Substitutions in an antibody Fv against a Paenibacillus ABM domain-containing protein

The target was an ABM domain-containing protein from Paenibacillus, possibly a single domain of it: MYICFVEYKIEDRYLNAYRDFMKEAKGQYSNMNIYEGTDQHGLFVELWQSESGEGAQQIKEERCSEHSSFAAVGEWISGGASKLHAWVFKPF

The starting Fv, numbered sequentially along each chain, was: VH: EVKLEESGGGLVQPGGSMKLSCVASGINFNLFKMSWVRQSPEKGLEWVAEIGNAYLPTATHYAASVKGRFTISRDDSKSSVYLQMNNLRPEDTGIYYCTTFEPLVNAFTYWGQGTSLTVSS VL: DIVLTQSPASLAVSLGQRATISCRASESVLSKDINYLNWFQQRPGQPPKLLIYAASRLASGVPARFSGSGSGTDFSLNIHPMEEDDTAMYFCQQSNKYPFTFGGGTKLEIK

Predicted complex (target, then binder):
Amino acid sequence: MYICFVEYKIEDRYLNAYRDFMKEAKGQYSNMNIYEGTDQHGLFVELWQSESGEGAQQIKEERCSEHSSFAAVGEWISGGASKLHAWVFKPF
Amino acid sequence: EVKLEESGGGLVQPGGSMKLSCVASGINFNLFKMSWVRQSPEKGLEWVAEIGNAYLPTATHYAASVKGRFTISRDDSKSSVYLQMNNLRPEDTGIYYCTTFEPLVNAFTYWGQGTSLTVSS
Amino acid sequence: DIVLTQSPASLAVSLGQRATISCRASESVLSKDINYLNWFQQRPGQPPKLLIYAASRLASGVPARFSGSGSGTDFSLNIHPMEEDDTAMYFCQQSNKYPFTFGGGTKLEIK
Repeated sequence: MYICFVEYKIEDRYLNAYRDFMKEAKGQYSNMNIYEGTDQHGLFVELWQSESGEGAQQIKEERCSEHSSFAAVGEWISGGASKLHAWVFKPF
Repeated sequence: EVKLEESGGGLVQPGGSMKLSCVASGINFNLFKMSWVRQSPEKGLEWVAEIGNAYLPTATHYAASVKGRFTISRDDSKSSVYLQMNNLRPEDTGIYYCTTFEPLVNAFTYWGQGTSLTVSS
Repeated sequence: DIVLTQSPASLAVSLGQRATISCRASESVLSKDINYLNWFQQRPGQPPKLLIYAASRLASGVPARFSGSGSGTDFSLNIHPMEEDDTAMYFCQQSNKYPFTFGGGTKLEIK
């Protein structure tokens, strides 16, 4: 199972909006899970699963697109949308 | 099953007003940007307006031909999007489709059946 | 505005053969490695249906006989093999810049 990993820090003033958005996004996409950092306040990780490297790369491109409906998350990122980081990982 | 149902079209005189409605079901409506696209024999398919999802509610965009005359709005509690059309012109005649993206696709994936508007003197 | 020019305006193709429809954009629809160029099918009396997004990616539930190619300003939709149910209008559409725009359409018929 390949993974697209997406990471960012959300400003405190937007945490409620972020949680509401991601609760609905989890309902829409069963292959995505959200994790909240225990060591760093406001840090979040999205883990997207795909059966192929091509599929995981496609998720990365579409998720990180400025035209994406997920661009709303970028409005909430501490330091701005450029602080969003994403990578594809293959199975070991 | 995703379903978009438009209503409110009809016959109206130039200079008149009309309000279109679209009710969505089978999607997490708050996540979806909503759009109106119209179609006529003369101009083909023409994007009209877009409103951002519930988390970007001020993100509205309009085609130049309708800006200042048309207003897109949404009511998330009713899973509905609206198009208020004022000062209508004969060139606004056509079939009006309610449409959305699927968030990761970034393309108009779901379409209603359309509602017909005729602006005739 | 980005003008999309489709060719040909009309095309007749025998069952089982290849249909190719071209779309040219007046300026690039490529942004950060994504071509924001989509293809739609519209059968008589129906709304448009998404076939291809991001130039070459097949929409869910669309048969593999549909394919898209191209980058930047020049794009093609390919249908092979042609089937009876493919009789329709086909439109390219860009979502790189507002206003979003459609091509003028290509009428595809059997034979």

None of these binders was made or assayed, so every structure and binding effect below is a computed prediction.

1. The first variant was H:p.Glu102Asp/L:p.Tyr36Ser (H: and L: mark the binder's heavy and light chains; unprefixed residues are the target's). H:Glu102 in CDR-H3 only grazed Gln28 and Tyr29, while L:Tyr36 in CDR-L1 hydrogen-bonded to Ser65 and rested against His67. Predicted binding was reduced relative to the starting design, which remained the running best. The variant could not be placed reliably on the target. Serine may have been too short to replace the tyrosine, but either substitution could have been responsible.

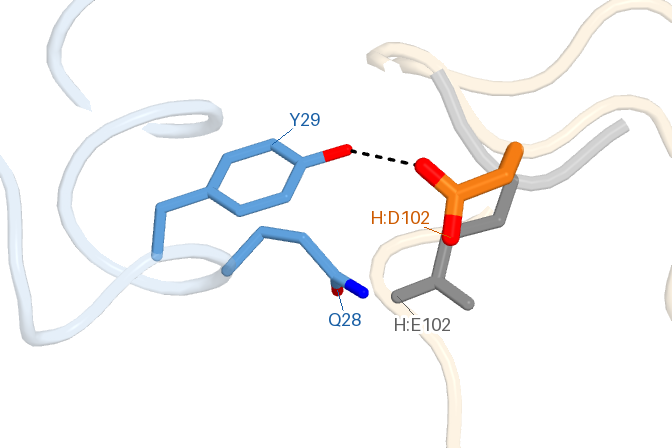
H:p.Glu102Asp near Gln28 and Tyr29, with the old side chain in gray, the new one in orange and target residues in blue. Dashes in these pictures mark polar contacts in a single prediction; some don't hold up in repeat predictions, and the text doesn't count them.

2. In H:p.Leu56Thr/H:p.Leu104Phe, two leucines changed. H:Leu56 in CDR-H2 touched Ala72, and H:Leu104 in CDR-H3 nestled among Tyr29, Trp48, Glu62, Arg63 and Phe70. Predicted affinity was much lower, and the pair was dropped. No dependable binding geometry emerged. A rigid phenyl ring may have crowded the pocket, and threonine offered Ala72 less nonpolar surface, though these effects were not separated.

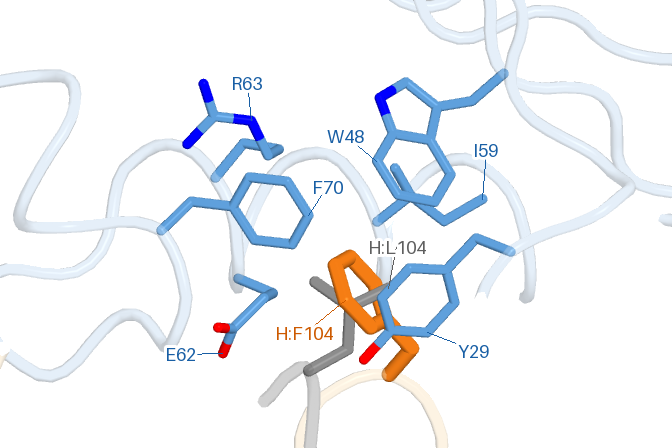
H:p.Leu104Phe among target Tyr29, Trp48, Ile59, Glu62, Arg63 and Phe70.

3. H:p.Pro103His replaced the CDR-H3 proline that lay against Tyr29, Ser69 and Phe70. It reduced predicted binding, so proline stayed. The modelled complex was too uncertain to assign new contacts. Plausibly, the larger aromatic side chain fitted poorly where the compact proline ring had sat.

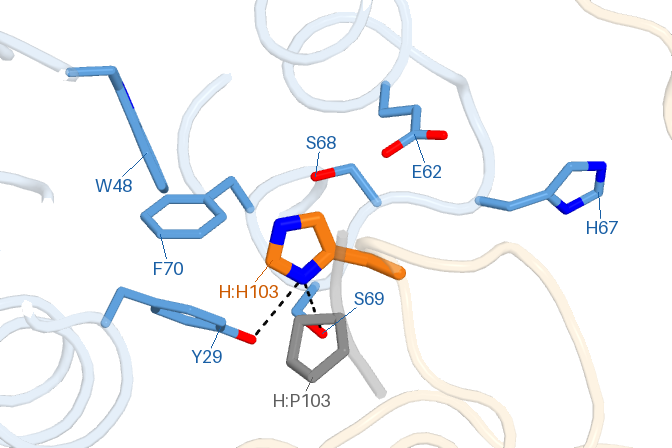
H:p.Pro103His with nearby target residues, including Tyr29, Ser69 and Phe70.

4. L:p.Asn96Tyr altered a CDR-L3 residue whose backbone hydrogen-bonded to His67. Predicted binding was essentially unchanged, and the running best kept its asparagine. Tyrosine made the same bond. A main-chain contact can survive a very different side chain, which probably explains the tolerance.

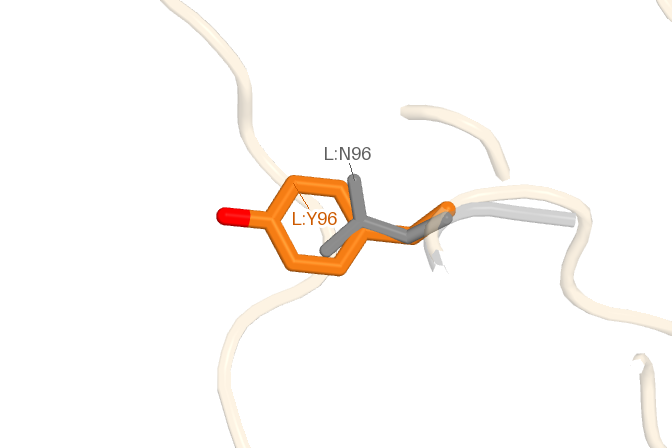
L:p.Asn96Tyr, with the old binder overlaid on the new pose and no target residue close enough to draw.

5. H:p.Tyr55Pro changed a CDR-H2 tyrosine that lay across Asp20, Phe21 and Trp76 and hydrogen-bonded to Glu24 and the Asp20 backbone. Predicted binding was sharply reduced, and the substitution was discarded. There was no trustworthy model of the complex. Proline has neither an aromatic face nor a hydroxyl, and it may also have distorted the loop.

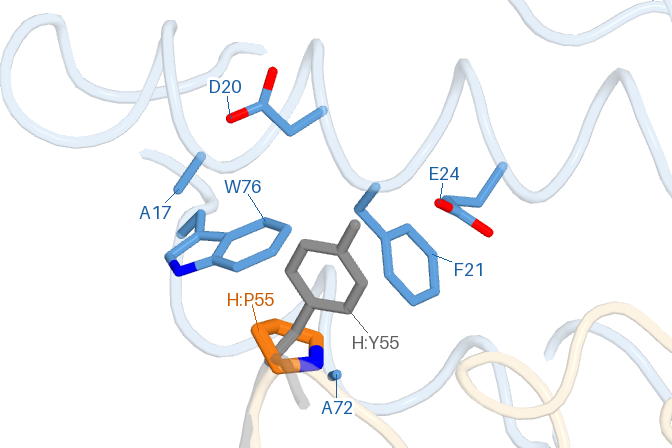
H:p.Tyr55Pro beside target Asp20, Phe21, Glu24 and Trp76.

6. H:p.Tyr55Asn put a small amide in place of the same tyrosine, the partner of Asp20, Phe21, Glu24 and Trp76. Predicted affinity was far lower than for the running best, so tyrosine remained. The binding mode was unresolved. Asparagine can form hydrogen bonds, but it probably lacked the reach and broad surface needed for this helical patch.

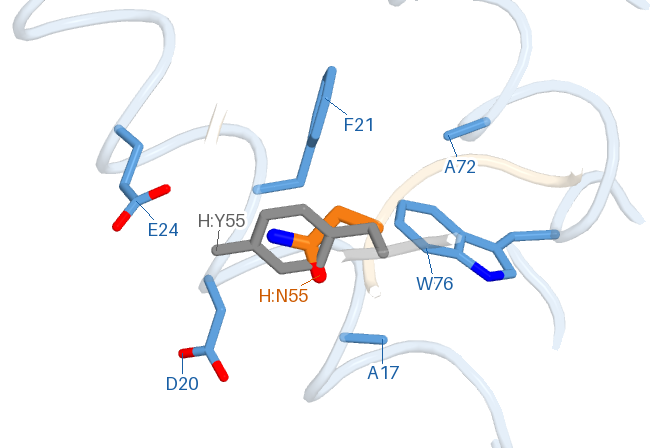
H:p.Tyr55Asn overlaid on the earlier design's pose, near target Asp20, Phe21, Glu24 and Trp76.

7. H:p.Asn53Tyr/H:p.Tyr55Ile combined another replacement of that tyrosine with a change at H:Asn53, which only skimmed Phe21 and Ser69. Predicted binding was greatly reduced, and neither substitution was kept. The new contacts could not be determined. Given the preceding variants, losing H:Tyr55 may have been enough, and a tyrosine nearby evidently did not compensate.

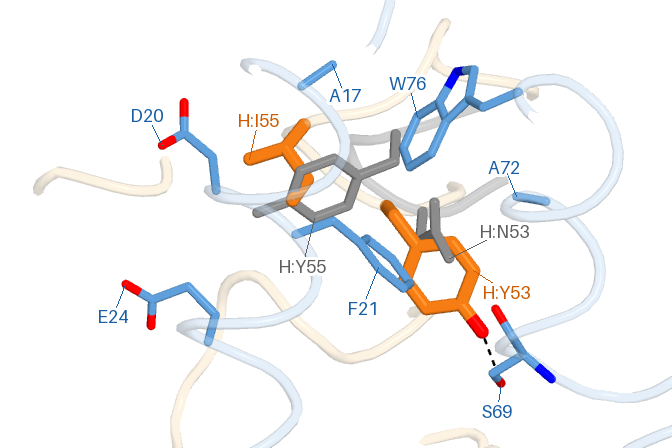
H:p.Asn53Tyr/H:p.Tyr55Ile with target Asp20, Phe21, Glu24, Ser69 and Trp76.

8. H:p.Leu104Ile/L:p.Arg57Gln changed the leucine in the pocket lined by Tyr29, Trp48 and Phe70, along with a CDR-L2 arginine that touched Gln58 and formed salt bridges with Glu61 and Glu62. Predicted affinity was much lower, leaving the running best as it was. No reliable arrangement was obtained. Isoleucine branches closer to the backbone and glutamine is uncharged, so shape, charge or both could have mattered.

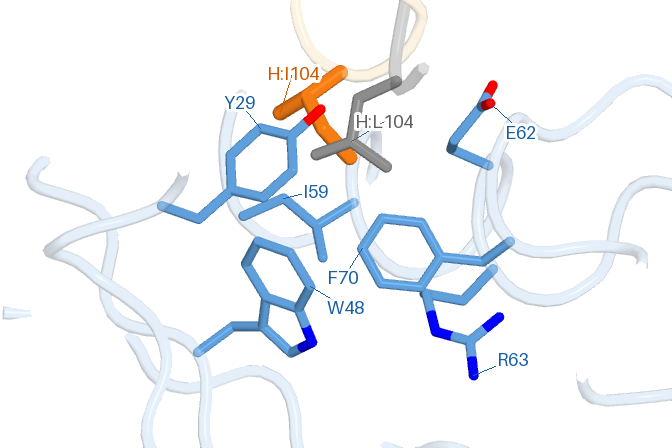
H:p.Leu104Ile surrounded by target Tyr29, Trp48, Ile59, Glu62, Arg63 and Phe70.

9. L:p.Arg57Gly, on its own, removed the side chain that met Gln58, Glu61 and Glu62. Predicted binding was strongly reduced, and arginine was retained. The variant had no well-defined position on the target. Loss of a long cation beside the glutamates is a likely cause, although glycine may also have loosened the loop.

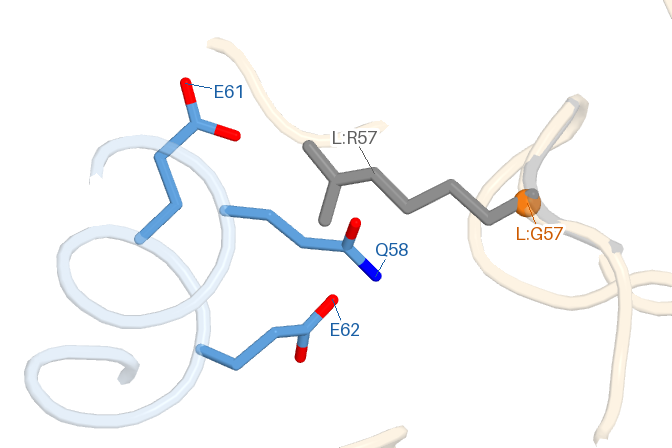
L:p.Arg57Gly overlaid on the earlier design's pose, with target Gln58, Glu61 and Glu62.

10. H:p.Val105Gly removed a CDR-H3 side chain that had only marginal contact with Glu62. Predicted binding was greatly improved, and this became the running best. Glycine itself hardly touched Glu62, but contacts shifted elsewhere. H:Pro103 exchanged its packing against Ser69 for a hydrogen bond between their backbones, and L:Tyr98 and L:Phe100 settled against His67. H:Asn28 lost its bond to the Glu24 backbone, and L:Arg57 its salt bridge to Glu62. Glycine's small size and backbone freedom probably let the Fv seat differently.

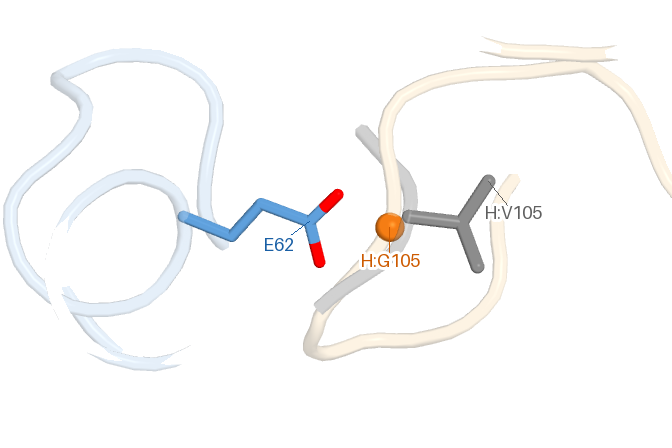
H:p.Val105Gly next to target Glu62.

11. H:p.Leu104Lys was made on this new background, where the leucine contacted Tyr29, Trp48, Glu62, Arg63 and Phe70 and its backbone hydrogen-bonded to Tyr29. Predicted affinity was lower, so leucine stayed. Lysine gained a salt bridge to Glu62 and kept the other contacts, except those with Arg63 and Phe70. The ion pair apparently did not repay the lost packing and the cost of putting a charge among aromatic rings.

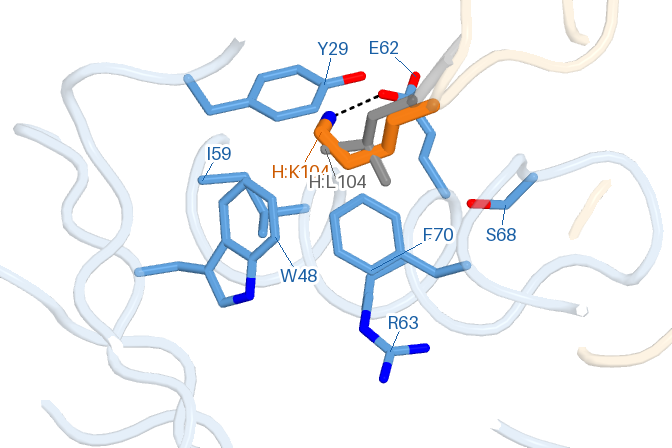
H:p.Leu104Lys amid target Tyr29, Trp48, Glu62, Arg63 and Phe70.

12. L:p.Ile34Arg replaced a CDR-L1 isoleucine that leaned on Glu61. Predicted affinity was higher, and the substitution joined H:p.Val105Gly in the running best. Arginine lay along Glu61 and Glu62 and formed a salt bridge with the latter. H:Asn106 also gained hydrogen bonds to Glu62 and Ser65, and L:Tyr36 packed against Ser65. A positive charge probably helped here because it complemented the acidic surface while leaving the pocket leucine in place.

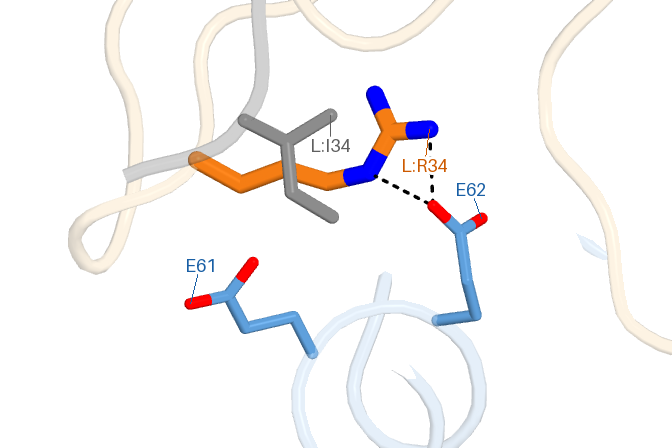
L:p.Ile34Arg alongside target Glu61 and Glu62.

13. L:p.Ser95Asn enlarged a CDR-L3 residue that just brushed His67. The variant left predicted binding about unchanged and was not carried forward. The asparagine's backbone hydrogen-bonded to His67, and H:Glu102 gained a bond to Gln28. These additions brought no clear benefit, perhaps because they merely replaced bonds to water.

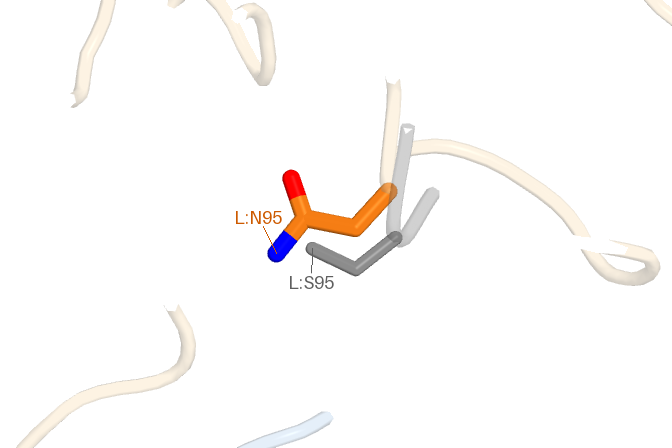
L:p.Ser95Asn, with no target residue near enough to be shown.

14. H:p.Tyr55Met exchanged the tyrosine that covered Asp20, Phe21 and Trp76 and bonded to Glu24 and the Asp20 backbone. Predicted binding was heavily reduced, and the variant was set aside. Methionine still touched Asp20, Phe21 and Trp76 but made neither hydrogen bond, and L:Arg34 lost contact with Glu61. Together with the proline and asparagine results, this suggests that the site favored tyrosine's combination of a flat ring and a hydroxyl at its tip.

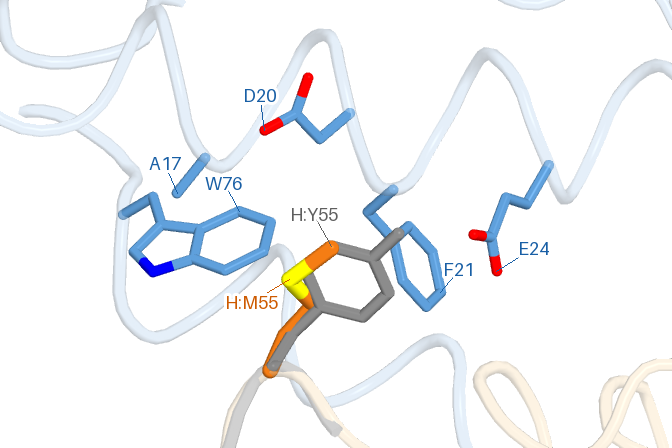
H:p.Tyr55Met with target Ala17, Asp20, Phe21, Glu24 and Trp76.

15. H:p.Pro103Glu changed the proline, which now rested on Tyr29 and shared a backbone hydrogen bond with Ser69. Predicted binding was roughly unchanged, and proline was kept. Glutamate made only glancing contact with Glu62 and Ser65. Elsewhere, H:Phe32 met Gln28, H:Leu56 traded Glu75 for Ala71, and H:Glu102 bonded to the Ser69 backbone. The bonds from H:Lys33 to the His67 backbone and from the H:Leu104 backbone to Tyr29 disappeared. Gains and losses seem to have balanced.

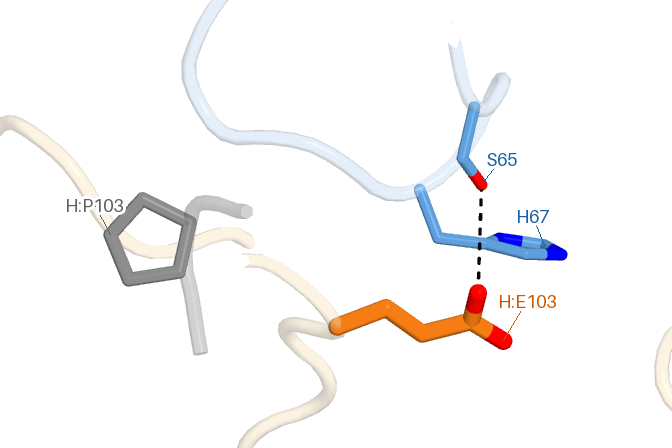
H:p.Pro103Glu near target Ser65 and His67, with the old binder overlaid on the new pose.

16. H:p.Pro103Trp put an indole in place of the same proline, next to Tyr29 and Ser69. Predicted affinity was lower, and the running best stood. Tryptophan lay against Ser68 instead. H:Lys33 and H:Leu104 lost the same bonds as with glutamate, and H:Leu31 lost contact with Ala25, without gains elsewhere. Since histidine also reduced predicted binding while glutamate did not, aromatic bulk seems a likelier problem than the absence of proline.

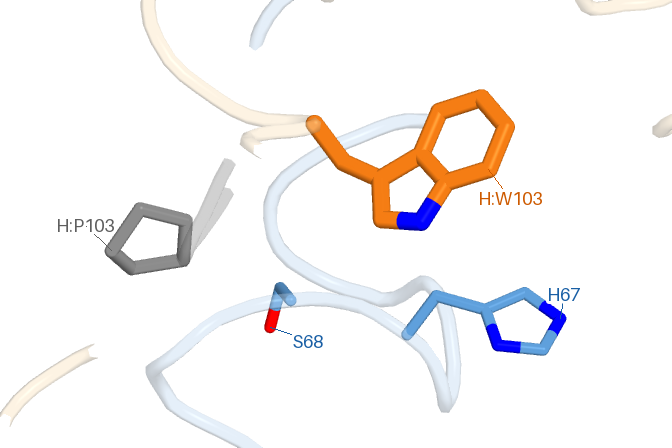
H:p.Pro103Trp near target His67 and Ser68, with the old binder overlaid on the new pose.

17. H:p.Asn30His/H:p.Leu104Val altered a CDR-H1 asparagine that touched and hydrogen-bonded to Glu24, plus the leucine among Tyr29, Trp48, Glu62, Arg63 and Phe70. Predicted binding was reduced, and both were dropped. Valine kept the leucine's partners, and H:Pro103 gained packing and a backbone bond with Phe70. However, histidine scarcely reached Glu24, and H:Tyr55 lost its bond to that glutamate. The contacts point toward disruption around Glu24, but looser filling of the pocket by valine cannot be excluded.

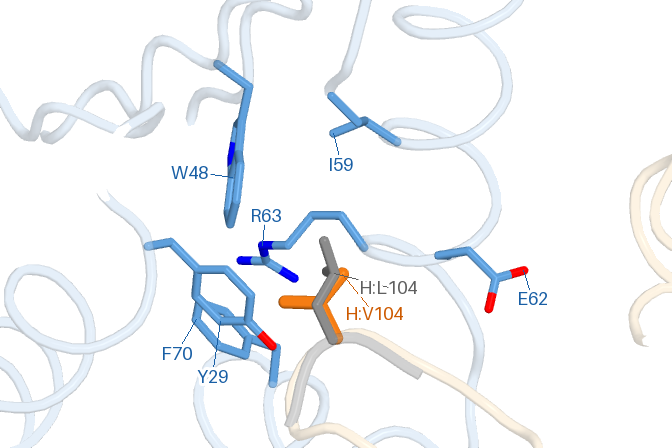
H:p.Leu104Val among target Tyr29, Trp48, Ile59, Glu62, Arg63 and Phe70.

18. H:p.Asn53His/H:p.Asn106Ser replaced two asparagines. H:Asn53 by now hydrogen-bonded to the Ser69 backbone, and H:Asn106 in CDR-H3 to Glu62, Ser65 and the Ser68 backbone. Predicted binding was improved, and both substitutions entered the running best. Histidine kept the Ser69 bond and added packing against Phe21 and Ser69, while serine bonded only to Ser65. H:Asn28 gained contact with Glu24 and the L:Ser95 backbone bonded to His67, though H:Tyr55 lost its bond to the Asp20 backbone. Histidine's extra packing may have helped, but neither substitution was tried alone.

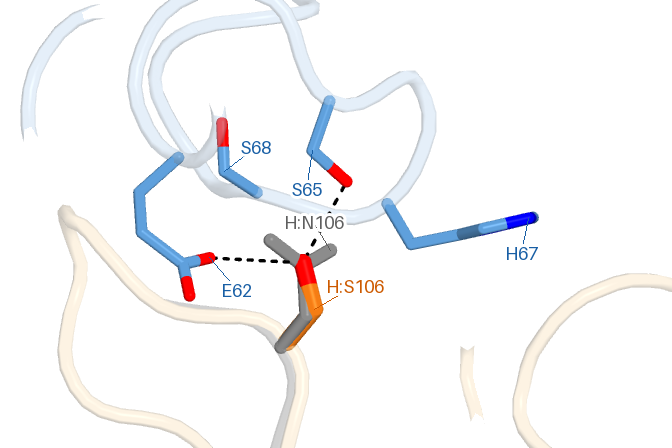
H:p.Asn106Ser with target Glu62, Ser65, His67 and Ser68.

The best design overall carried H:p.Asn53His/H:p.Val105Gly/H:p.Asn106Ser/L:p.Ile34Arg. Its predicted affinity was much higher than that of the starting Fv, and its interface was modelled with confidence.

Its sequence was: VH: EVKLEESGGGLVQPGGSMKLSCVASGINFNLFKMSWVRQSPEKGLEWVAEIGHAYLPTATHYAASVKGRFTISRDDSKSSVYLQMNNLRPEDTGIYYCTTFEPLGSAFTYWGQGTSLTVSS VL: DIVLTQSPASLAVSLGQRATISCRASESVLSKDRNYLNWFQQRPGQPPKLLIYAASRLASGVPARFSGSGSGTDFSLNIHPMEEDDTAMYFCQQSNKYPFTFGGGTKLEIK

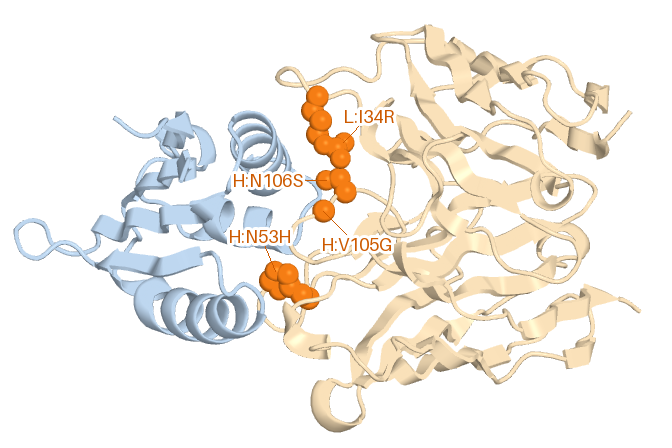
The whole final complex, with the target in pale blue, the binder in pale orange and side chains that differ from the start as orange spheres.

For this target, the predictions favor a tyrosine at H:55, spanning Asp20, Phe21 and Trp76 and hydrogen-bonding to Glu24. In the final model, H:Asn28 and H:Asn30 also bonded to Glu24, and H:Leu31 lay along the same helix. They favor leucine at H:104 for the pocket lined by Tyr29, Trp48 and Phe70, and arginines at L:34 and L:57 facing Glu61 and Glu62.

Around those anchors, the target's loop from Ser65 to Ser68 was held by hydrogen bonds and aromatic rings. L:Tyr36 and H:Ser106 bonded to Ser65, while H:Phe101, L:Tyr98 and L:Phe100 gathered around His67. The predictions strongly favor glycine over valine at H:105, which shows that a residue with almost no contact can matter, probably by affecting how its neighbors sit. Histidine at H:53 and serine at H:106 are supported only as a pair.

The predictions argue against replacing H:Tyr55, stripping away the L:Arg57 side chain, putting an aromatic ring at H:103 or putting lysine into the H:104 pocket. Phenylalanine, isoleucine and valine at H:104 are also suspect, though each was tried only alongside another substitution. An extra hydrogen bond or salt bridge was no guarantee of higher predicted affinity, and every improvement kept the anchoring tyrosine, leucine and CDR-L2 arginine in place.